# Designing a Minibinder Against a PglD Domain-Containing Protein

The target was a bacterial PglD N-terminal domain-containing protein, and the binder was a helical minibinder of 66 residues. All complexes here were modeled, so structures and binding outcomes alike are predictions rather than measurements.

Target sequence: MEDIVLVGFGGHAKSVADCIEREGKYNIVGYTDMQKADSRYSYLGTDDKLQAIFDSGIKNAIIGIGYMGKGAVRQHLYIKLKEIGFTLPVVTDPSAIVSSTAVIGEGTFIGKAAVINAEANIGKVAIINTKALVEHECAIGDYAHVAVGAVLCGQVQVGEAAFVGANATVIQCREIKVGTVVPAGATVR

Starting binder: GLSRELEELKEEFREALEEAKKYGTPRQIEEVIRTYGRVFAELEREMRERGFDDLLEELEEFLEAQ

Computed backbone of the complex, before any changes:
């Protein structure tokens, strides 16, 4: 079982860690953050330690920080981790239903009971959160977030770093532009 | 570049912090500060190492005003 480090540990990281443990592919060695959190995992120091962590033989990382603002922090961390040399695996909860024809970029998190249907294309460092539904032929940009219970009907395009709020519905063939925030519960027609 | 990235982060942080102060809890405010603070700390260090004195001073003044 390969080792993995969590970058950031807050509420979102608890969900990511639980899914990592359920998936059973990686051993969580600990996390980096600005300060020690109330966590059952080991605090490994600030992000300055990531180079030393990599040099010690830990080659996998995942971003434990959720979507905030327009996603600049997750983008910055992704670039930093790749520059150091980390692999950012896709973390998928075993309860998710993911089509074998879907393509999912590195560092993306697929939460509990999410559905990713045929020919969906999901970018890097995205969040497909708990119970989100991504229907056939959707295209989800890098750093985008499809929040808890959101529904994307067929052939929806979600731009880079866009946020589709909890329980929102996007009807078929719509485009959510780069960086757009769709409010929770909204219907995009 | 560093200057473009800093401006994007400052704008996002300002907006997120204002929203958390207006509608959020102390915990939400702390989370915003921690989330953006990790990148500001890294950028400050990089600017110092590379001798970007004007940009470093700009960042330090911005952080003090928050």
């Amino acid at each position: 079982m390969e080792d993995i480090v969590l970058v950031g540990f807050g509420g979102h990281a608890k969900s990511v860690a639980d899914c990592i443990e359920r998936e059973g592919k990686y051993n969580i060695v600990g996390y980096t953050d600005m300060q020690k959190a109330d966590s059952r995992y080991s605090y490994l120091g600030t992000d300055d330690k990531l180079q030393a962590i990599f040099d010690s033989g830990i080659k996998n990382a995942i971003i434990g920080i959720g979507y905030m603002g327009k996603g600049a922090v997750r983008q910055h961390l992704y670039i930093k981790l790749k520059e150091i040399g980390f692999t950012l695996p896709v973390v998928t909860d075993p309860s998710a239903i993911v089509s074998s024809t879907a393509v999912i970029g590195e560092g993306t998190f697929i939460g509990k009971a999410a559905v990713i249907n045929a020919e969906a294309n999901i970018g890097k460092v995205a969040i497909i959160n708990t119970k989100a539904l991504v229907e056939h032929e959707c295209a989800i940009g890098d750093y985008a977030h499809v929040a808890v219970g959101a529904v994307l009907c067929g052939q929806v395009q979600v731009g880079e770093a866009a946020f589709v709020g909890a329980n929102a519905t996007v009807i078929q063939c719509r485009e959510i532009k780069v960086g757009t925030v769709v409010p929770a519960g909204a219907t995009v027609r | 570049g560093l200057s473009r990235e800093l401006e994007e982060l400052k704008e996002e942080f300002r907006e997120a912090l204002e929203e958390a102060k207006k509608y959020g809890t102390p915990r939400q405010i702390e989370e915003v500060i921690r989330t953006y603070g990790r990148v500001f700390a890294e950028l400050e260090r990089e600017m110092r190492e590379r001798g970007f004195d004007d940009l470093l001073e700009e960042l330090e003044e911005f952080l003090e005003a928050q």

The site on the target comprised loops bearing G10, T32 to Q35, I65 to G71 and V181, an acidic helical pair, D47 and D48, and a helix presenting A72, V73, H76 and K80. The binder faced it with helices 1 and 2. Each mutant was made from, and compared with, the best design so far, called the incumbent.

## 1. R38E

R38E was expected to weaken binding greatly. On binder helix 2, R38 had formed salt bridges with target D33 and D47 and a hydrogen bond to the T32 backbone. Glutamate found other backbone partners but put negative charge beside both aspartates, probably turning attraction into repulsion. The starting design remained the incumbent.

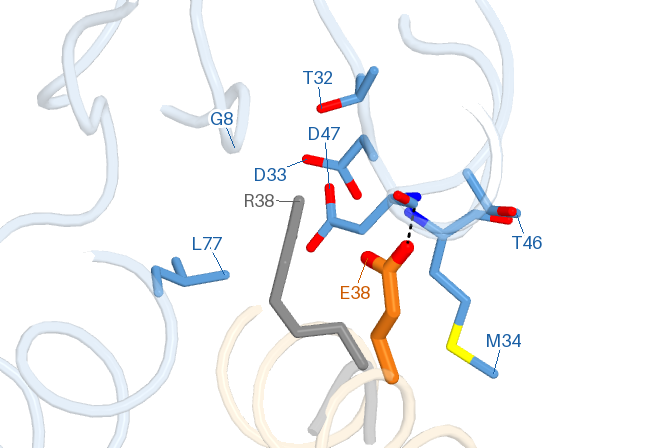
R38E near target T32, D33, M34 and D47, with the old side chain gray, the new one orange and target residues blue. These views use one predicted model apiece and draw its polar contacts as dashes; some don't hold up in repeat predictions, and the text doesn't count them.

## 2. T35D

With T35D, the model suggested, the binder may well have bound more avidly. The helix 2 threonine had rested against target M68 and V73; aspartate instead met I65 and hydrogen-bonded to Y67. That new fit may have outweighed the like charge of nearby target D33. The mutant became the incumbent.

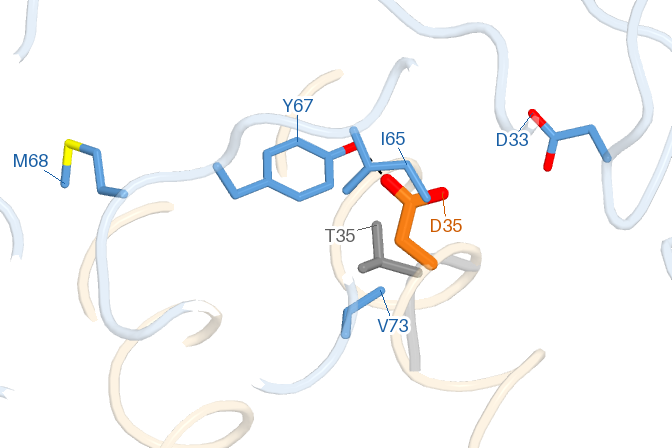
T35D with target D33, I65, Y67, M68 and V73.

## 3. E12D+E42D

Once E12D+E42D was in the sequence, predicted affinity was higher. Both changes shortened an acidic side chain. On helix 1, D12 kept hydrogen bonds to the backbone of target K70 and A72, giving up the one to G71. On helix 2, D42 retained its hydrogen bond to target H76 and salt bridge with K80, and no longer lay near D47, perhaps easing repulsion. Neither change was tested alone, and both were carried forward.

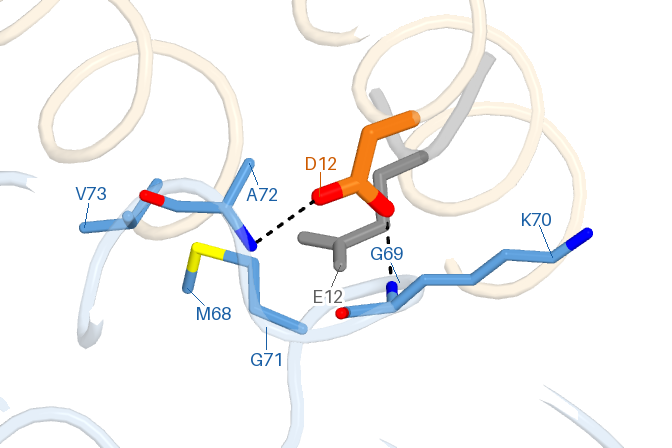
E12D beside target G69, K70, G71 and A72.

## 4. R38S

Binding after R38S was tentatively predicted to be reduced. Serine touched only target M34, forfeiting arginine's salt bridges, backbone hydrogen bond and contacts with I65 and L77. Since serine brought no repelling charge, the loss suggested that arginine's own interactions mattered. The incumbent stood.

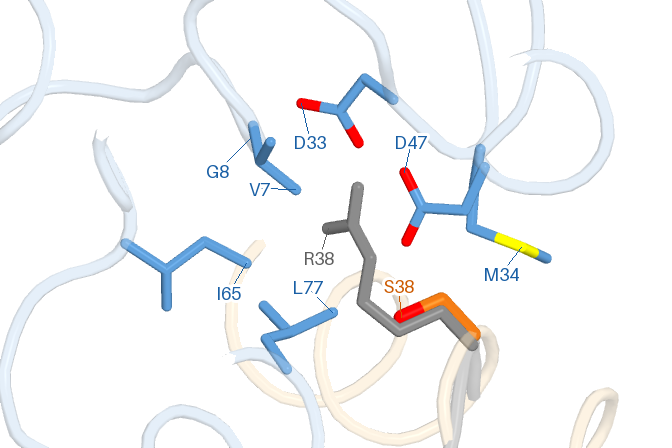
R38S with target D33, M34, D47, I65 and L77.

## 5. E11D+R34M+Y36F

E11D+R34M+Y36F was flagged for a possible gain in computed affinity. On helix 1, E11 had lacked a steady partner, and D11 just brushed target K70. Binder M34 lay against target M34 and Q35, as the arginine had. Removing the hydroxyl from binder Y36 cost a hydrogen bond to the target M68 backbone, while the ring kept V73 and exchanged M68 for Y67. Nonpolar side chains plausibly suited these surfaces, though no single change could be credited. All three entered the incumbent.

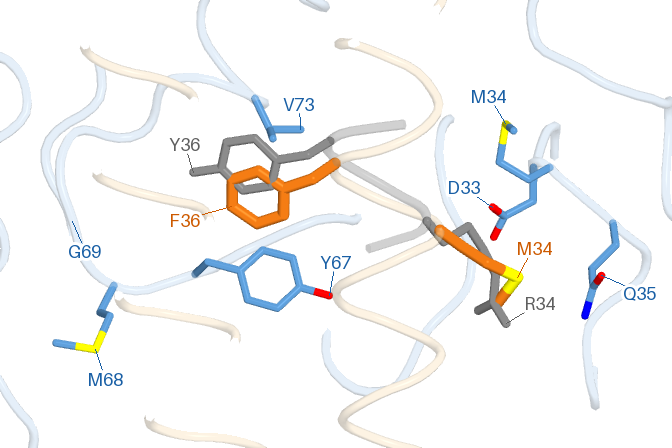
R34M and Y36F with target M34, Q35, Y67, M68 and V73.

## 6. E15I

If E15I was made, the binder was predicted to bind better. The helix 1 glutamate had only skimmed target M68, G69 and V181. Isoleucine settled against V181, a hydrophobic pairing that probably explained the gain, and binder D12 regained contact with target A72. The change was kept.

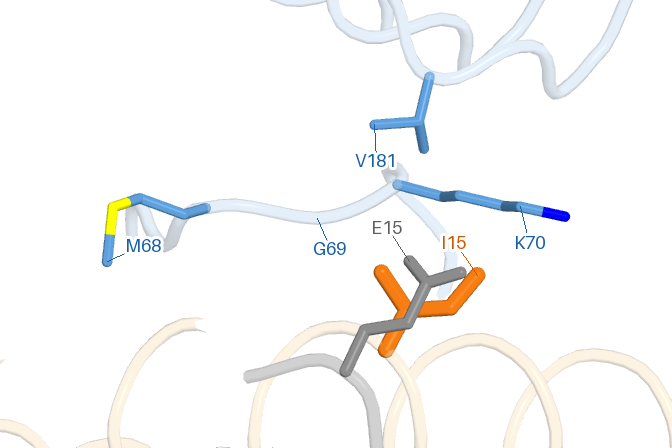
E15I near target M68, G69 and V181.

## 7. D35T+R38G

D35T+R38G was expected to weaken binding sharply. The restored threonine touched target I65, M68 and V73, but glycine, lacking a side chain, abandoned arginine's links to T32, D33 and D47. Earlier mutants had favored both original residues, so either change could have contributed. The pair was discarded.

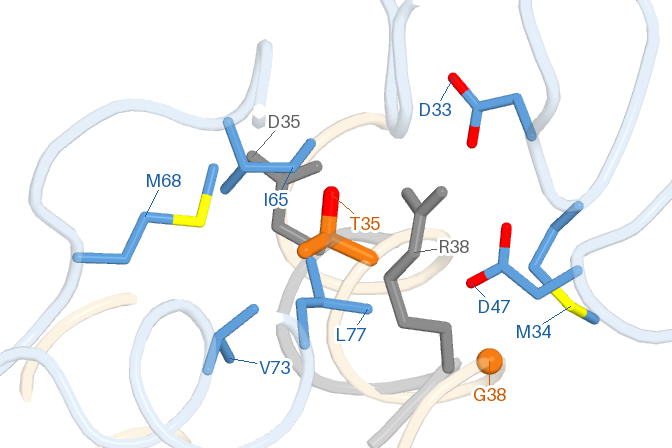
R38G and D35T with target D33, D47, I65, M68 and V73.

## 8. A16V+A20F+F36Q

With A16V+A20F+F36Q, the modeled binder may well have bound far less avidly. On helix 1, V16 still met target Y67, and F20 scarcely reached M68, much like the alanines before them. Binder Q36 stayed against target V73 but replaced ring packing on Y67 with a hydrogen bond. Lost aromatic contact or added bulk might have been responsible; this mutant could not separate them. The incumbent stayed.

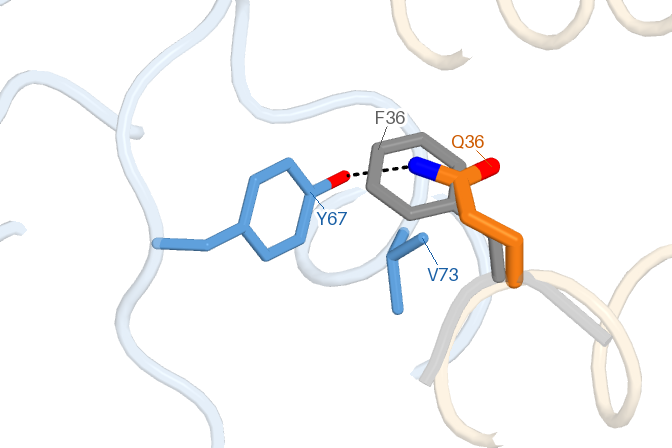
F36Q with target Y67 and V73.

## 9. E19R

Once E19R was in place, computed affinity was lower. The helix 1 glutamate had leaned on target M68, whereas arginine merely grazed V181. Binder A16 and F36 also lost contact with target Y67, so the cost may have come partly from disturbed packing nearby. E19 was retained.

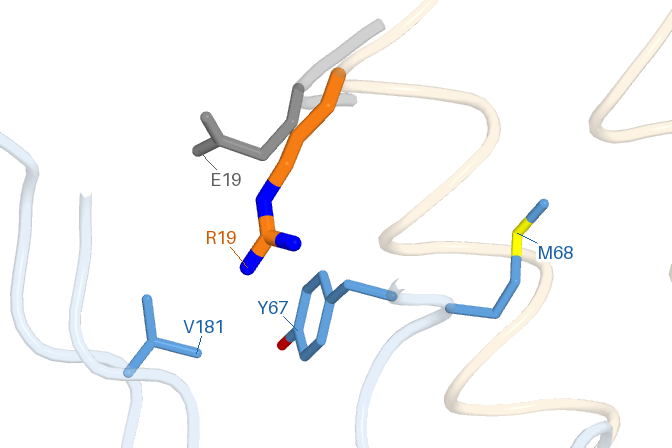
E19R near target Y67, M68 and V181.

## 10. L9P+E30M

Predicted binding after L9P+E30M was much reduced, tentatively. Binder L9 had covered target A72 and V73, and E30 had hydrogen-bonded to target Q35; neither replacement held a steady contact. The binder shifted, and its E5 and D12 lost hydrogen bonds to target H76 and K70, respectively. Proline may have distorted helix 1, although its effect was not isolated. Both changes were dropped.

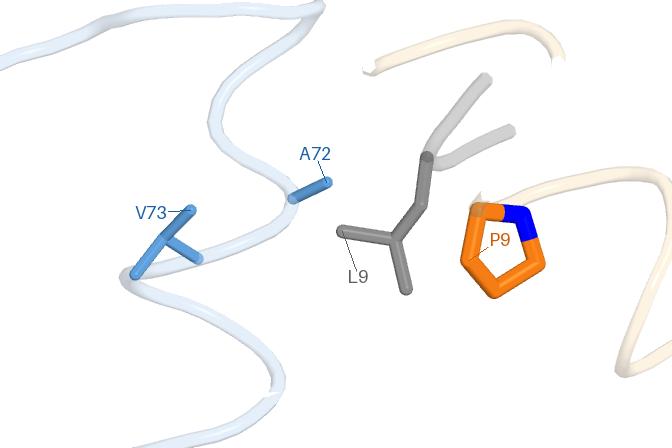
L9P with target A72 and V73.

## 11. D12Y+M34N+R38Y

D12Y+M34N+R38Y drew a flag for a possible large loss of predicted affinity. The model could not place this mutant reliably, leaving its contacts unknown. The changes removed binder D12, which had hydrogen-bonded to target Y67, K70 and A72, along with the methionine against target M34 and the arginine bridging D33 and D47. Losing these together was probably too much, and the incumbent remained.

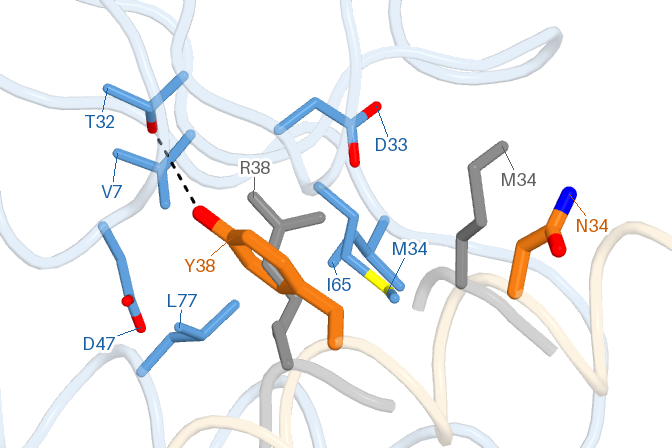
R38Y and M34N with target T32, D33, M34 and D47.

## 12. I15D

If I15D was made, the binder was predicted to bind worse. Aspartate touched target M68 but surrendered isoleucine's contact with V181. Both acids seen at binder position 15 thus fared worse than isoleucine, suggesting a preference for a hydrophobic side chain. I15 stayed.

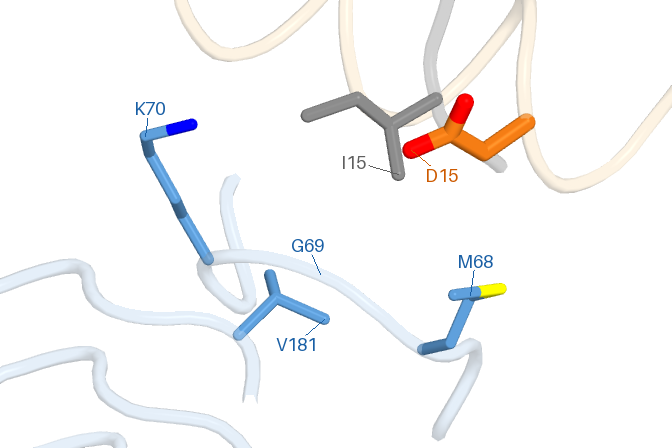
I15D near target M68 and V181.

## 13. D35L

D35L was expected to weaken binding substantially. Leucine kept contact with target I65, added M68 and removed the like charge near D33, all seemingly helpful. However, binder A16, E19 and E31 lost their respective contacts with target Y67, M68 and G10. Leucine may have unsettled the surrounding fit, but the contacts did not fully explain the outcome. D35 was retained.

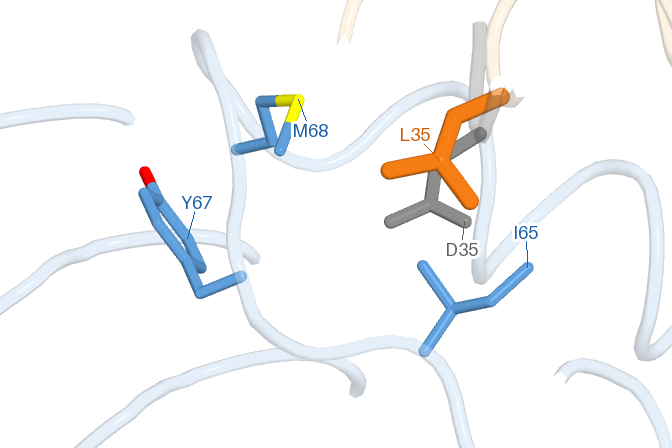
D35L with target I65, Y67 and M68.

## 14. L9Y

With L9Y, the binder may well have bound much less avidly, according to the model. Tyrosine still touched target A72 but exchanged V73 for H76, and binder E5 lost its hydrogen bond to that histidine. The ring probably fitted this small nonpolar patch less well than leucine. The mutant was set aside.

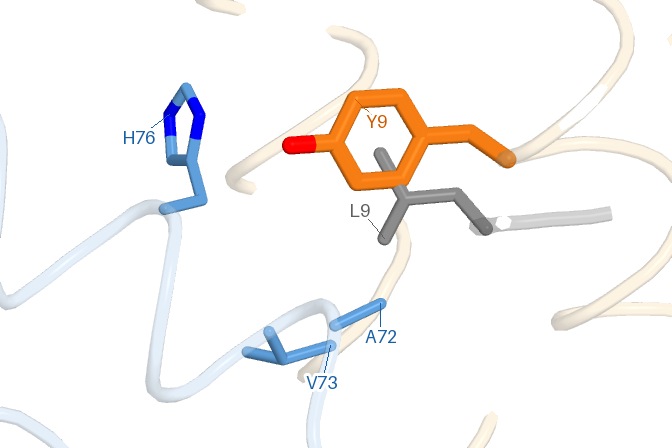
L9Y with target A72, V73 and H76.

## 15. E5D+R38G

Once E5D+R38G was introduced, predicted affinity was far lower. No dependable binding arrangement emerged, so new contacts could not be read. Binder E5 had hydrogen-bonded to target H76, which a shorter acid might not reach. Losing R38 and its salt bridges had been costly before, so the share due to E5D was unknown. The incumbent held.

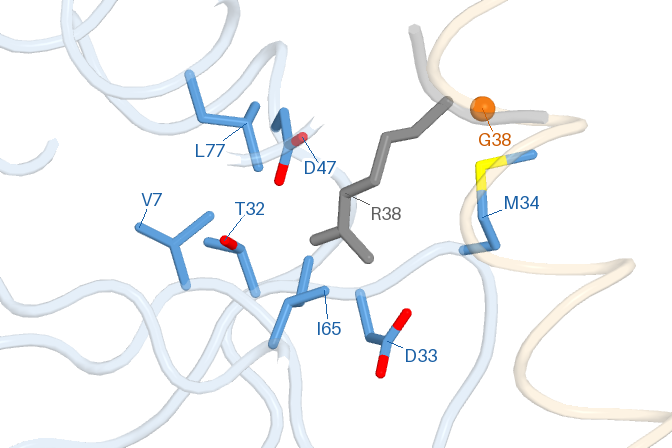
R38G, with the mutant overlaid on the incumbent's pose, near target T32, D33 and D47.

## 16. L9R

Binding after L9R was provisionally predicted to be greatly reduced. Arginine left target V73 and hardly touched A72, while binder E5 and D12 lost their hydrogen bonds to target H76 and K70. Together with proline and tyrosine, this suggested that leucine's snug fit helped seat helix 1. L9 was kept.

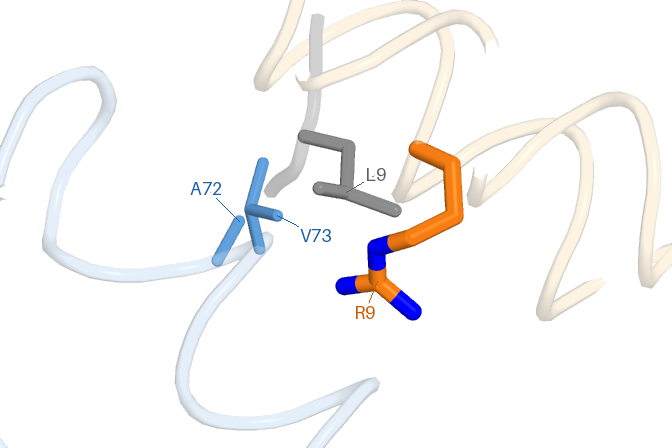
L9R with target A72 and V73.

## 17. L9R+D12S

L9R+D12S was flagged for a possible steep fall in computed affinity. Arginine only grazed target A72 and Q75. Serine hydrogen-bonded to the target G69 backbone in place of aspartate's bonds to Y67, K70 and A72. Because L9R alone had already done very poorly, the cost of D12S was unclear, but it offered no rescue. Neither change was adopted.

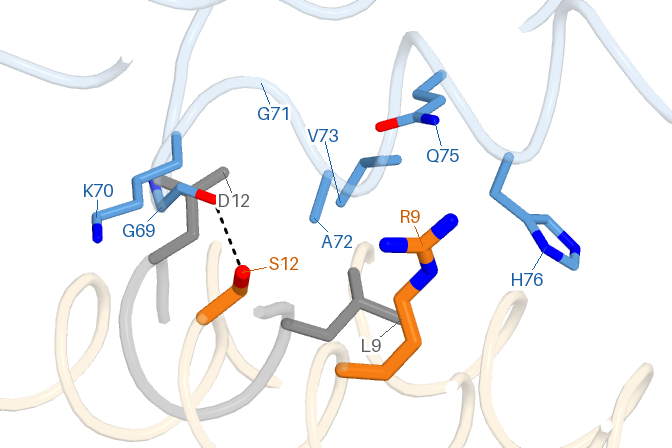
D12S and L9R with target G69, K70, A72, V73 and Q75.

## What the target favored

The best design was mutant 6, carrying E11D+E12D+E15I+R34M+T35D+Y36F+E42D. It was predicted to bind far better than the starting design, with a confidently modeled interface.

Final binder: GLSRELEELKDDFRIALEEAKKYGTPRQIEEVIMDFGRVFADLEREMRERGFDDLLEELEEFLEAQ

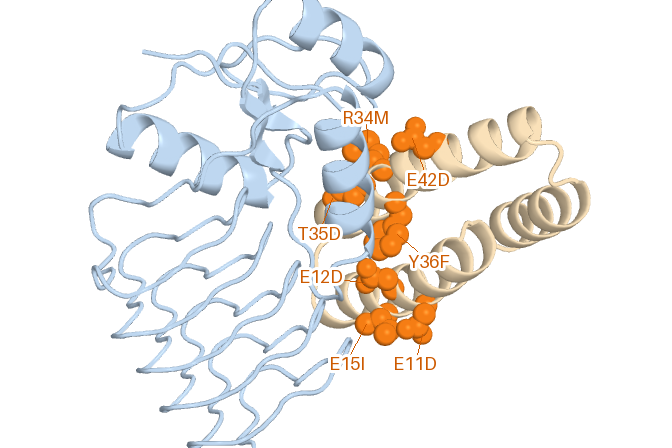
The final complex, with the target pale blue, the binder pale orange and side chains differing from the start as orange spheres.

The predictions most clearly favored arginine at binder position 38, reaching target D33 and D47, and leucine at 9, against target A72 and V73. They also preferred isoleucine at 15 beside target V181, glutamate over arginine at 19 beside M68, and aspartate at 35 beside I65, despite the neighboring negative charge.

Other preferences rested on combined changes and were less certain. These were short acids at binder positions 11 and 12 for the target's K70 loop, another at 42 for H76 and K80, methionine at 34 against target M34, and phenylalanine at 36 against Y67 and V73. Binder E5 supplied a further hydrogen bond to target H76.

The models argued against shortening R38 or reversing its charge, placing proline, tyrosine or arginine at binder position 9, putting an acid at 15, or using leucine at 35.